A minibinder against a bacterial histidine kinase

Target, a bacterial histidine kinase: MKMSKAAKFDEFLSSNNINCFSKEEIDNEMHSIVYRAHMEVSSQNLPTMIVLDDSIYTMIQVRVAAGVVNAGNREGVLMHINELNKKYKVFKYYEGDNGDICLDSCITTTDEGFEAPVIHTVIDVILKHLVEEYPVLMRKVWGN

Starting binder, a helical protein of 69 residues: MTLEDALAKLEELGKEGASLSKAKSFAWYYLEENKVSSAAMERIMAVGLRYFGQAMLDWLREDDRRFRQ

Modelled complex:
């Protein structure tokens, strides 16, 4: 029997004794399953989400800072995250609908090609990046 | 940014109804950019408690870098 991405990810979490995710099944056409946790960066617990569905896409989403972008800092923040998007291959930054600074990573595989350890590796890459970058982002947000 | 500016900003955020998360990001920024005295930290904690409650105070105590040397 072919294992789904979610079944593979559940097995990975169980076999590695990872219990920090809450799981929610979404009643939609793609049968999305959302795994929610937090990423600890600079004393902040950043909401982190992994979305698995019937598509070839696996999404990792991090809310880096909530509601911090405003008219006074938007130009500087957007210019800076544009430079980050040019520099890094595995993720992209953007401003969310409510002034959030968001970071997404999309991993493209078939169900057969899905490897749960790759998700963990990408999360580690994001964590290491944010440890270095969060101070810089906050200077753009709060330092004028 | 002076301590007085930072305290005023925390108060402004509180009066605007900013989330705890937003307030923590500002406080983290100020504390990362500045070495604050014990007296300054007590003032930051007082404003944080007043406008954001016990959760903010608890967080500020855990983030108090003077004790994490």
């Amino acid at each position: 029997m072919k294992m789904s991405k979610a079944a593979k990810f559940d097995e990975f979490l169980s076999s590695n004794n990872i219990n920090c995710f809450s799981k929610e099944e979404i009643d939609n056409e793609m049968h999305s399953i959302v795994y929610r946790a937090h990423m600890e960066v600079s004393s902040q617990n950043l909401p982190t989400m992994i979305v698995l569905d019937d598509s070839i896409y696996t999404m990792i989403q991090v809310r880096v800072a909530a509601g911090v972008v405003n008219a006074g800092n938007r130009e500087g923040v957007l210019m800076h995250i544009n430079e980050l998007n040019k520099k890094y291959k595995v993720f992209k930054y953007y401003e969310g609908d409510n002034g959030d600074i968001c970071l997404d990573s999309c991993i493209t595989t078939t169900d057969e090609g899905f490897e749960a350890p790759v998700i963990h590796t990408v999360i580690d890459v994001i964590l290491k990046h944010l440890v270095e970058e969060y101070p810089v982002l906050m200077r753009k947000v709060w330092g004028n | 940014m002076t301590l007085e500016d930072a305290l005023a900003k925390l108060e402004e955020l509180g009066k605007e109804g900013a989330s705890l998360s937003k307030a923590k990001s500002f406080a983290w920024y100020y504390l990362e950019e500045n070495k604050v005295s014990s007296a300054a930290m007590e003032r930051i904690m007082a404003v944080g408690l007043r406008y954001f409650g016990q959760a903010m105070l608890d967080w500020l105590r855990e983030d108090d870098r003077r004790f994490r040397q």

The site combined a helical stretch of the target, carrying Tyr134, Pro135, Met138, Arg139 and Trp142, with nearby loop and strand residues, chiefly Ser42 to Gln44, Gly67 and Val68. The binder's second helix lay across it, while its first helix reached target Trp142 and its fourth reached target Ser43. All structures and binding outcomes here were predicted by computation, not measured. Each step made substitutions in the parent, the best design up to that point.

Step 1 made Asp5→Glu in the binder's first helix, where the aspartate had no lasting contact with the target. The variant ranked about level with the parent, which was retained. Glu5 did not engage the target either, so a longer side chain of the same charge probably mattered little there.

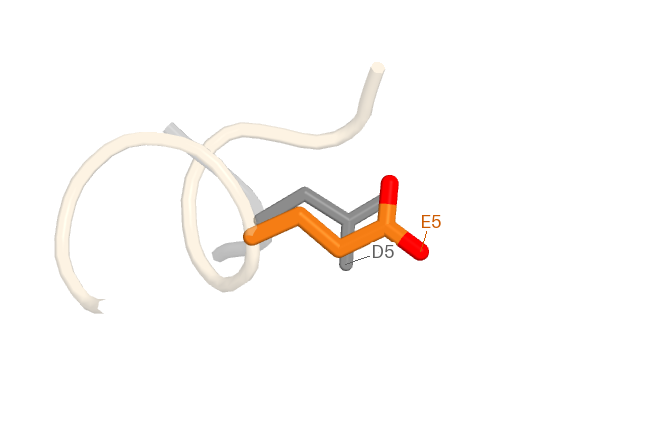
Asp5→Glu, with the old side chain gray and the new one orange; target residues, blue in close-ups, are too distant to appear here. Only one of the repeated predictions is pictured each time, with dashes for its possible hydrogen bonds; the text counts only contacts that most of the models share.

Step 2 tried Lys24→Tyr in the second helix, where the lysine grazed target Ser43 and Gln44. It ranked lower and was dropped. The tyrosine rested against target Gln44, but binder Trp59 lost its hydrogen bond to the backbone of target Ser43. The bulky ring may have gained its contact by disturbing the fit next door.

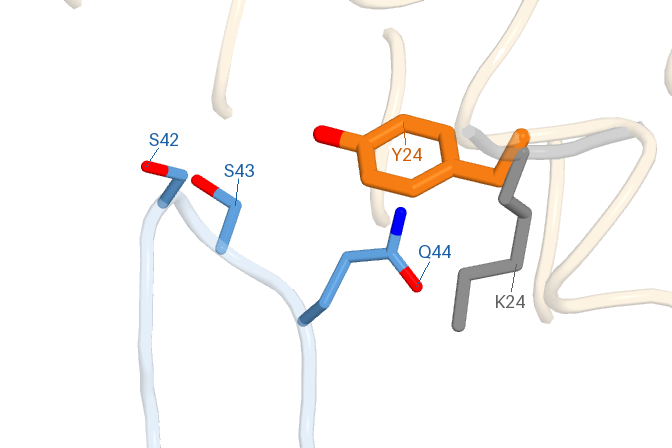
Lys24→Tyr beside target Ser42, Ser43 and Gln44.

Step 3 combined Lys9→Ile, Leu13→Phe and Phe26→Trp, replacing three residues that lay against target Trp142. The design ranked far lower, and the parent stayed. Phe13 and Trp26 still met that tryptophan, but Ile9 did not. Although binder Lys24 gained a backbone hydrogen bond to target Gln44, Ser25 lost its bond to target Trp142, and Lys22 and Tyr29 parted from target Val68 and Met138, respectively. Together the substitutions probably distorted the pocket that held the target's indole ring.

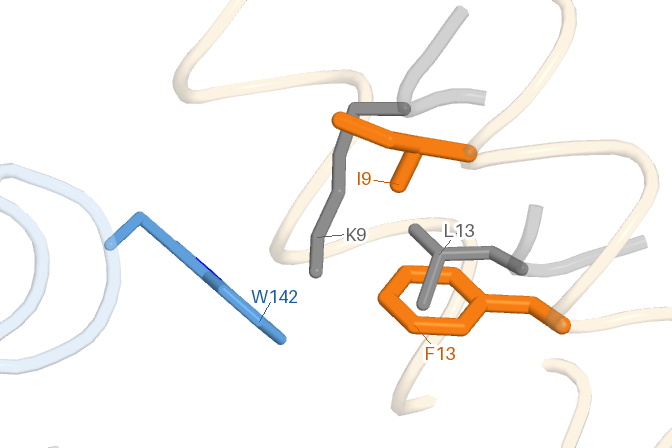
Leu13→Phe and Lys9→Ile with target Trp142.

Step 4 introduced Lys22→Glu, Tyr29→Gln and Asp63→Arg. Lys22 had bonded to the backbone of target Gly67 and lain along target Val68 and Trp142. Tyr29 had covered target Met138, Arg139, Trp142 and Gly143, and Asp63 had hydrogen-bonded to target Ser43. The variant ranked far lower and was discarded. It could not be placed reliably on the target. Glutamate cannot donate a hydrogen bond as lysine does, and glutamine lacks tyrosine's broad face, but the share of each substitution was unknown.

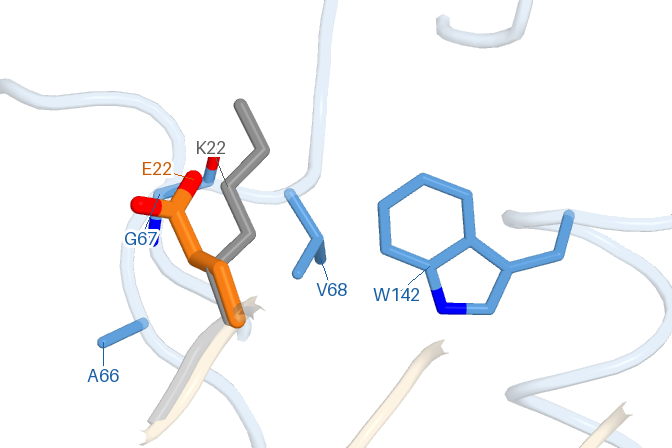
Lys22→Glu overlaid on the parent's pose, near target Ala66, Gly67, Val68 and Trp142.

Step 5 paired Leu13→Phe, at a contact with target Trp142, with Arg68→Asn, outside the interface in the fourth helix. The ranking hardly moved, and neither was adopted. Phe13 kept the tryptophan contact and Asn68 made none, while binder Lys22 slipped off target Val68. Position 13 apparently tolerated a larger hydrophobic residue, suggesting that Phe13 alone had not caused the fall in step 3.

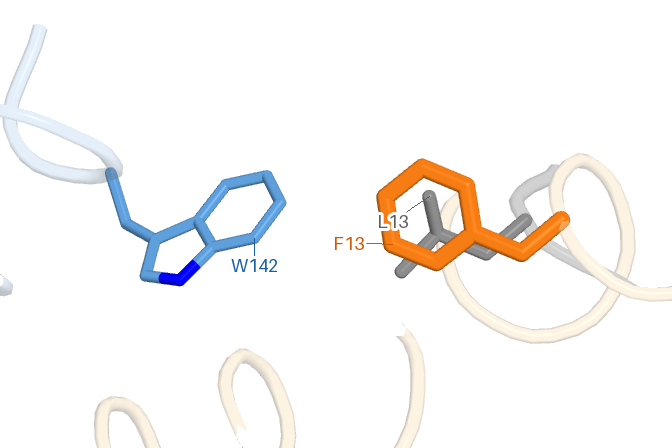
Leu13→Phe next to target Trp142.

In step 6, Phe26→Asn replaced a ring that leaned on target Trp142, and Arg68→Val replaced a residue with no regular partner. This design ranked far lower and was set aside. No dependable binding arrangement emerged. Since position 68 had accepted a change before, the likelier cause was the small, polar asparagine, which would offer little hydrophobic surface to the target's tryptophan.

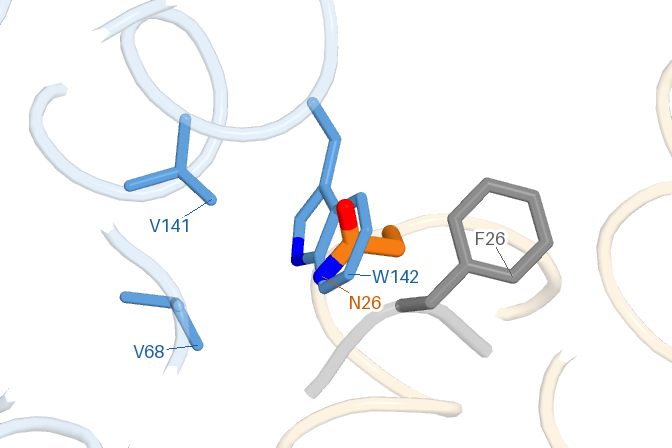
Phe26→Asn overlaid on the parent's pose, with target Val68, Val141 and Trp142.

Step 7 made Leu13→Lys alone, again at the leucine beside target Trp142. The result ranked lower, leaving the parent in place. Lys13 still touched the tryptophan, but binder Lys9 no longer did, and Lys22 lost target Val68. Another positive charge near these lysines may have unsettled a cluster better served by a hydrophobic residue.

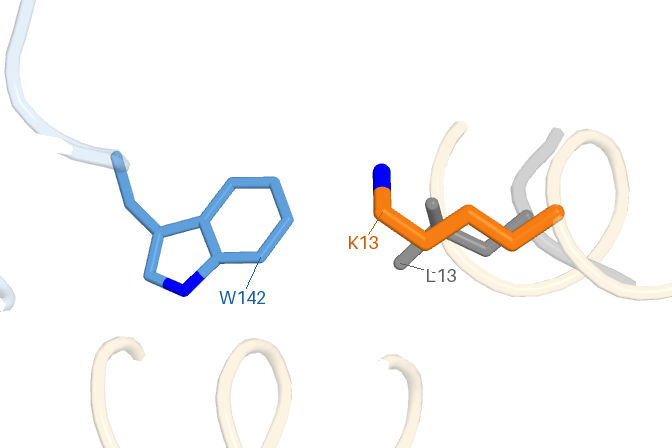
Leu13→Lys next to target Trp142.

Step 8 brought Lys24→His and Asp63→Glu. The lysine had brushed target Ser43 and Gln44, and the aspartate had hydrogen-bonded to that serine. The pair ranked higher and became the parent. His24 only skimmed target Gln44, and Glu63 kept the bond to target Ser43. The longer acid may have reached the hydroxyl more comfortably, but the contacts changed too little to explain the gain or to credit either substitution.

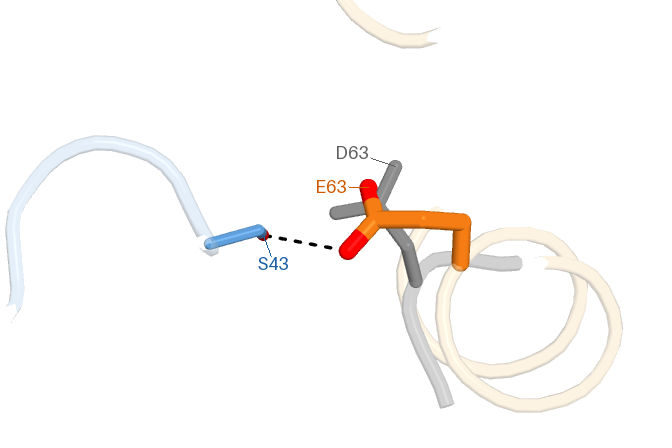
Asp63→Glu with target Ser43.

Step 9 tested Lys15→Arg in the first helix and Lys35→Pro in a loop, neither lysine having held a contact with the target. The variant ranked lower and was not kept. The new residues also stayed clear of the target, so the interface offered no explanation. Proline restricts the backbone and could have strained the binder's loop.

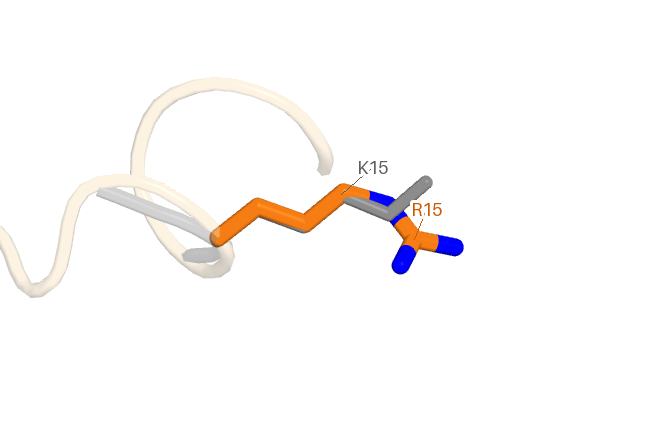
Lys15→Arg, with no target residue near enough to show.

Step 10 made Ser25→Val and Glu63→Tyr, at residues that had hydrogen-bonded to target Trp142 and Ser43, respectively. It ranked far lower than the parent and was dropped. The binder's position became too uncertain for contacts to be read. Valine has no hydroxyl to pair with the indole NH, and tyrosine puts a large ring in place of a carboxylate, so either could have removed a polar anchor.

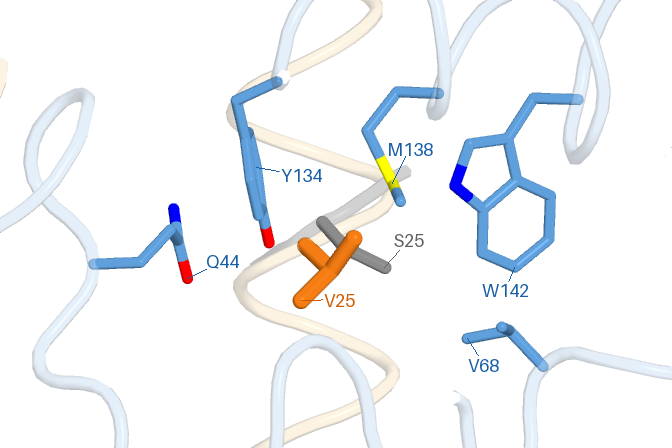
Ser25→Val among target Gln44, Val68, Tyr134, Met138 and Trp142.

Step 11 changed the second helix with His24→Arg, Ser25→Gln and Trp28→Arg. His24 had lightly touched target Gln44, and Ser25 had bonded to target Trp142. Trp28 had bonded to the backbone of target Ser42 and nestled against it and target Tyr134, Pro135 and Met138. The combination ranked far lower and was rejected. Arg24 made a backbone hydrogen bond to target Gln44, while Gln25 left the tryptophan to bond with target Tyr134 and the backbone of target Val64. Arg28 bonded to target Ser42 and Ser43 but lost the target helix. The added hydrogen bonds apparently could not replace the aromatic packing and the bond to the indole.

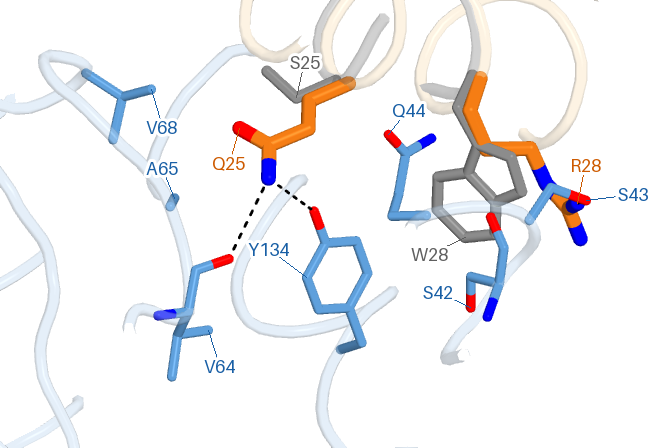
Ser25→Gln and Trp28→Arg, with target residues including Ser42, Ser43, Gln44, Val64 and Tyr134.

Step 12 combined Leu13→Glu, His24→Phe and Phe26→Ile. Leu13 and Phe26 had flanked target Trp142, and His24 had just reached target Gln44. The design ranked far lower, so the parent stood. Phe24 settled against target Gln44 and Ile26 still met the tryptophan, but Glu13 fell out of contact, and binder Glu33 stopped packing against target Arg139. Thinner hydrophobic cover around the tryptophan was a plausible cause, though the ring at position 24 may also have contributed.

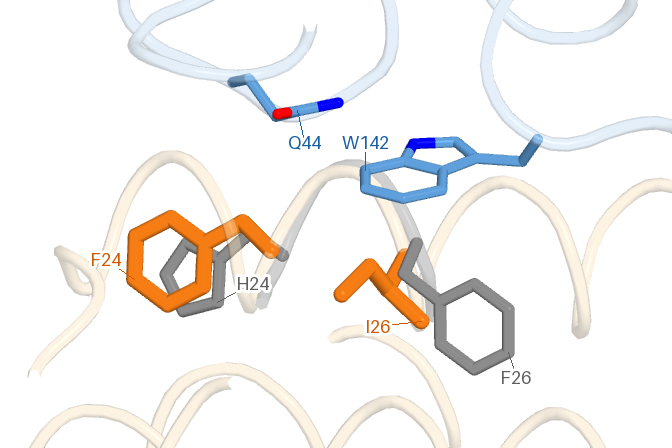
Phe26→Ile and His24→Phe with target Gln44 and Trp142.

Step 13 tried Ser25→Thr, Tyr29→Phe and Glu63→Arg. The serine had bonded to target Trp142, the tyrosine had spread over the target helix from Met138 onward, and the glutamate had bonded to target Ser43. This variant ranked far lower and went no further. Thr25 preserved its bond and touched target Met138, which Phe29 no longer reached, while Arg63 merely grazed target Ser43. The lost bond to that serine or the missing tyrosine hydroxyl may have been responsible.

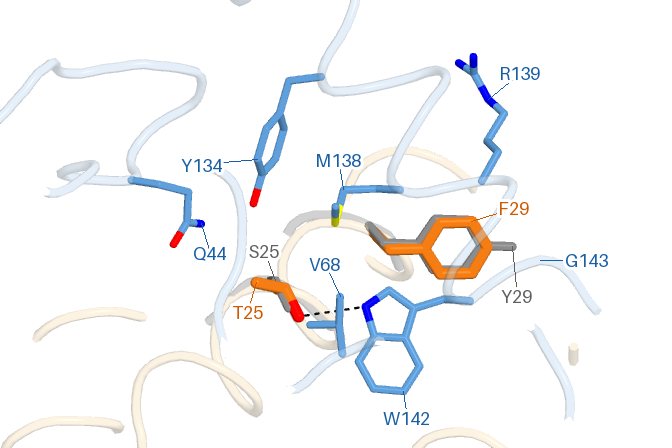
Tyr29→Phe and Ser25→Thr, with target residues including Met138, Arg139, Trp142 and Gly143.

Step 14 made Trp28→Arg, Tyr29→Trp and Glu33→Asp. Trp28 had spanned target Ser42 and the target helix, Tyr29 had lain on that helix, and Glu33 had formed a salt bridge with target Arg139. The set ranked far lower and was discarded. Trp29 and Asp33 retained their predecessors' contacts. Arg28 bonded to target Ser43 but gave up target Tyr134, Pro135 and Met138 and the bond to the Ser42 backbone. As in step 11, this pointed to the loss of binder Trp28, although that substitution was never tested alone.

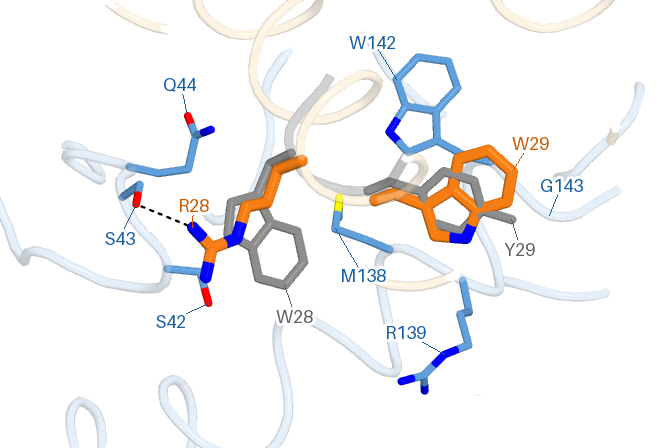
Tyr29→Trp and Trp28→Arg, with target residues including Ser42, Ser43, Met138, Arg139 and Trp142.

Step 15 introduced His24→Lys, Ser25→Thr and Arg66→Lys. His24 and Arg66 had made glancing contact with target Gln44 and Ser43, respectively, and Ser25 had bonded to target Trp142. The design ranked higher, and all three were carried forward. Lys24 formed a backbone hydrogen bond to target Gln44, Thr25 maintained the bond to the tryptophan, and Lys66 added one to target Ser43. The gain may have come from extending the polar contacts while leaving the aromatic ones intact. It also suggested that Thr25 had not been the main problem in step 13.

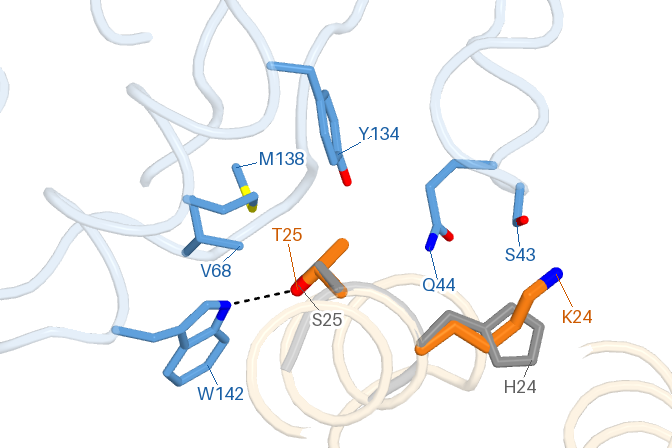
Ser25→Thr and His24→Lys, with target residues including Ser43, Gln44, Met138 and Trp142.

Step 16 made Phe67→Arg in the fourth helix, where the phenylalanine had no persistent target contact. Ranking higher, this variant became the parent. Arg67 had no such contact either, so the interface did not account for the result. A charged, helix-friendly residue may simply have suited that part of the binder better than a hydrophobic ring.

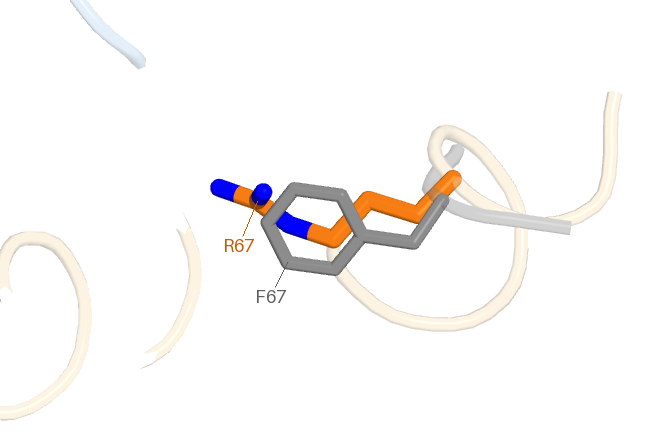
Phe67→Arg, with no target residue within drawing distance.

Step 17 tested Lys9→Leu in the first helix, where the lysine lay against target Trp142. It ranked lower, and the lysine was retained. Leu9 touched the same ring, leaving the cause unclear. Lysine may have fitted better because its long chain can cover an indole while its charged tip stays in water.

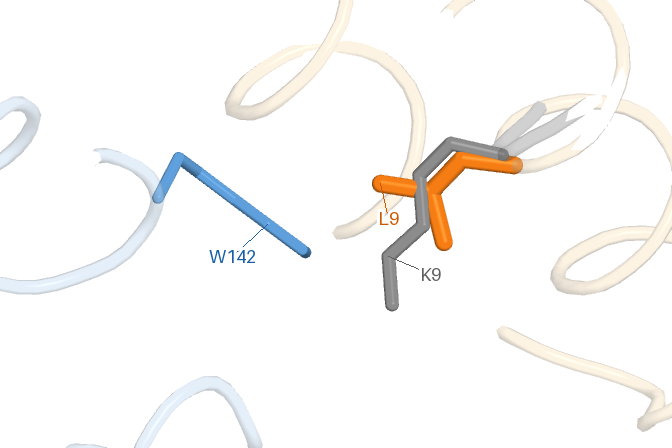
Lys9→Leu next to target Trp142.

The best design was the one from step 16, which ranked far higher than the start and had a confidently predicted interface. It carried Ser25→Thr, Asp63→Glu, Arg66→Lys and Phe67→Arg, with position 24 back at its original lysine.

Final binder: MTLEDALAKLEELGKEGASLSKAKTFAWYYLEENKVSSAAMERIMAVGLRYFGQAMLDWLREEDRKRRQ

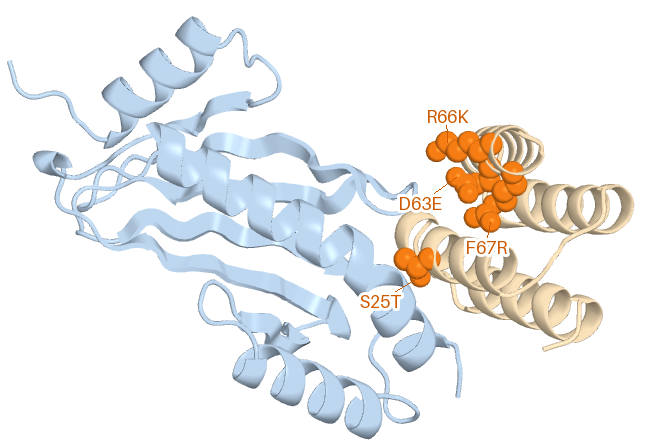
The final complex, with the target pale blue, the binder pale orange and side chains that differ from the start as orange spheres.

The predictions favored a binder that enclosed target Trp142, using the long chains of Lys9 and Lys22, a hydrophobic residue at position 13, the ring of Phe26 and a small hydroxyl side chain at position 25. Binder Trp28 and Tyr29 supplied broad aromatic faces for the target helix, Glu33 paired with target Arg139, and Lys22 also held the backbone of target Gly67. Around target Ser43 and Gln44, the preferred design offered hydrogen bonds from Lys24, Trp59, Glu63 and Lys66. Away from the interface, arginine was favored over phenylalanine at binder position 67.

Single substitutions argued against leucine at binder position 9, lysine at 13 and tyrosine at 24. With less certainty, because they came in combinations, the predictions also disfavored removing the rings at 26, 28 or 29, reversing the charge at 22, losing the hydroxyl at 25 and replacing the acid at 63. New polar contacts were favored only where the packing around target Trp142 and its helix was preserved.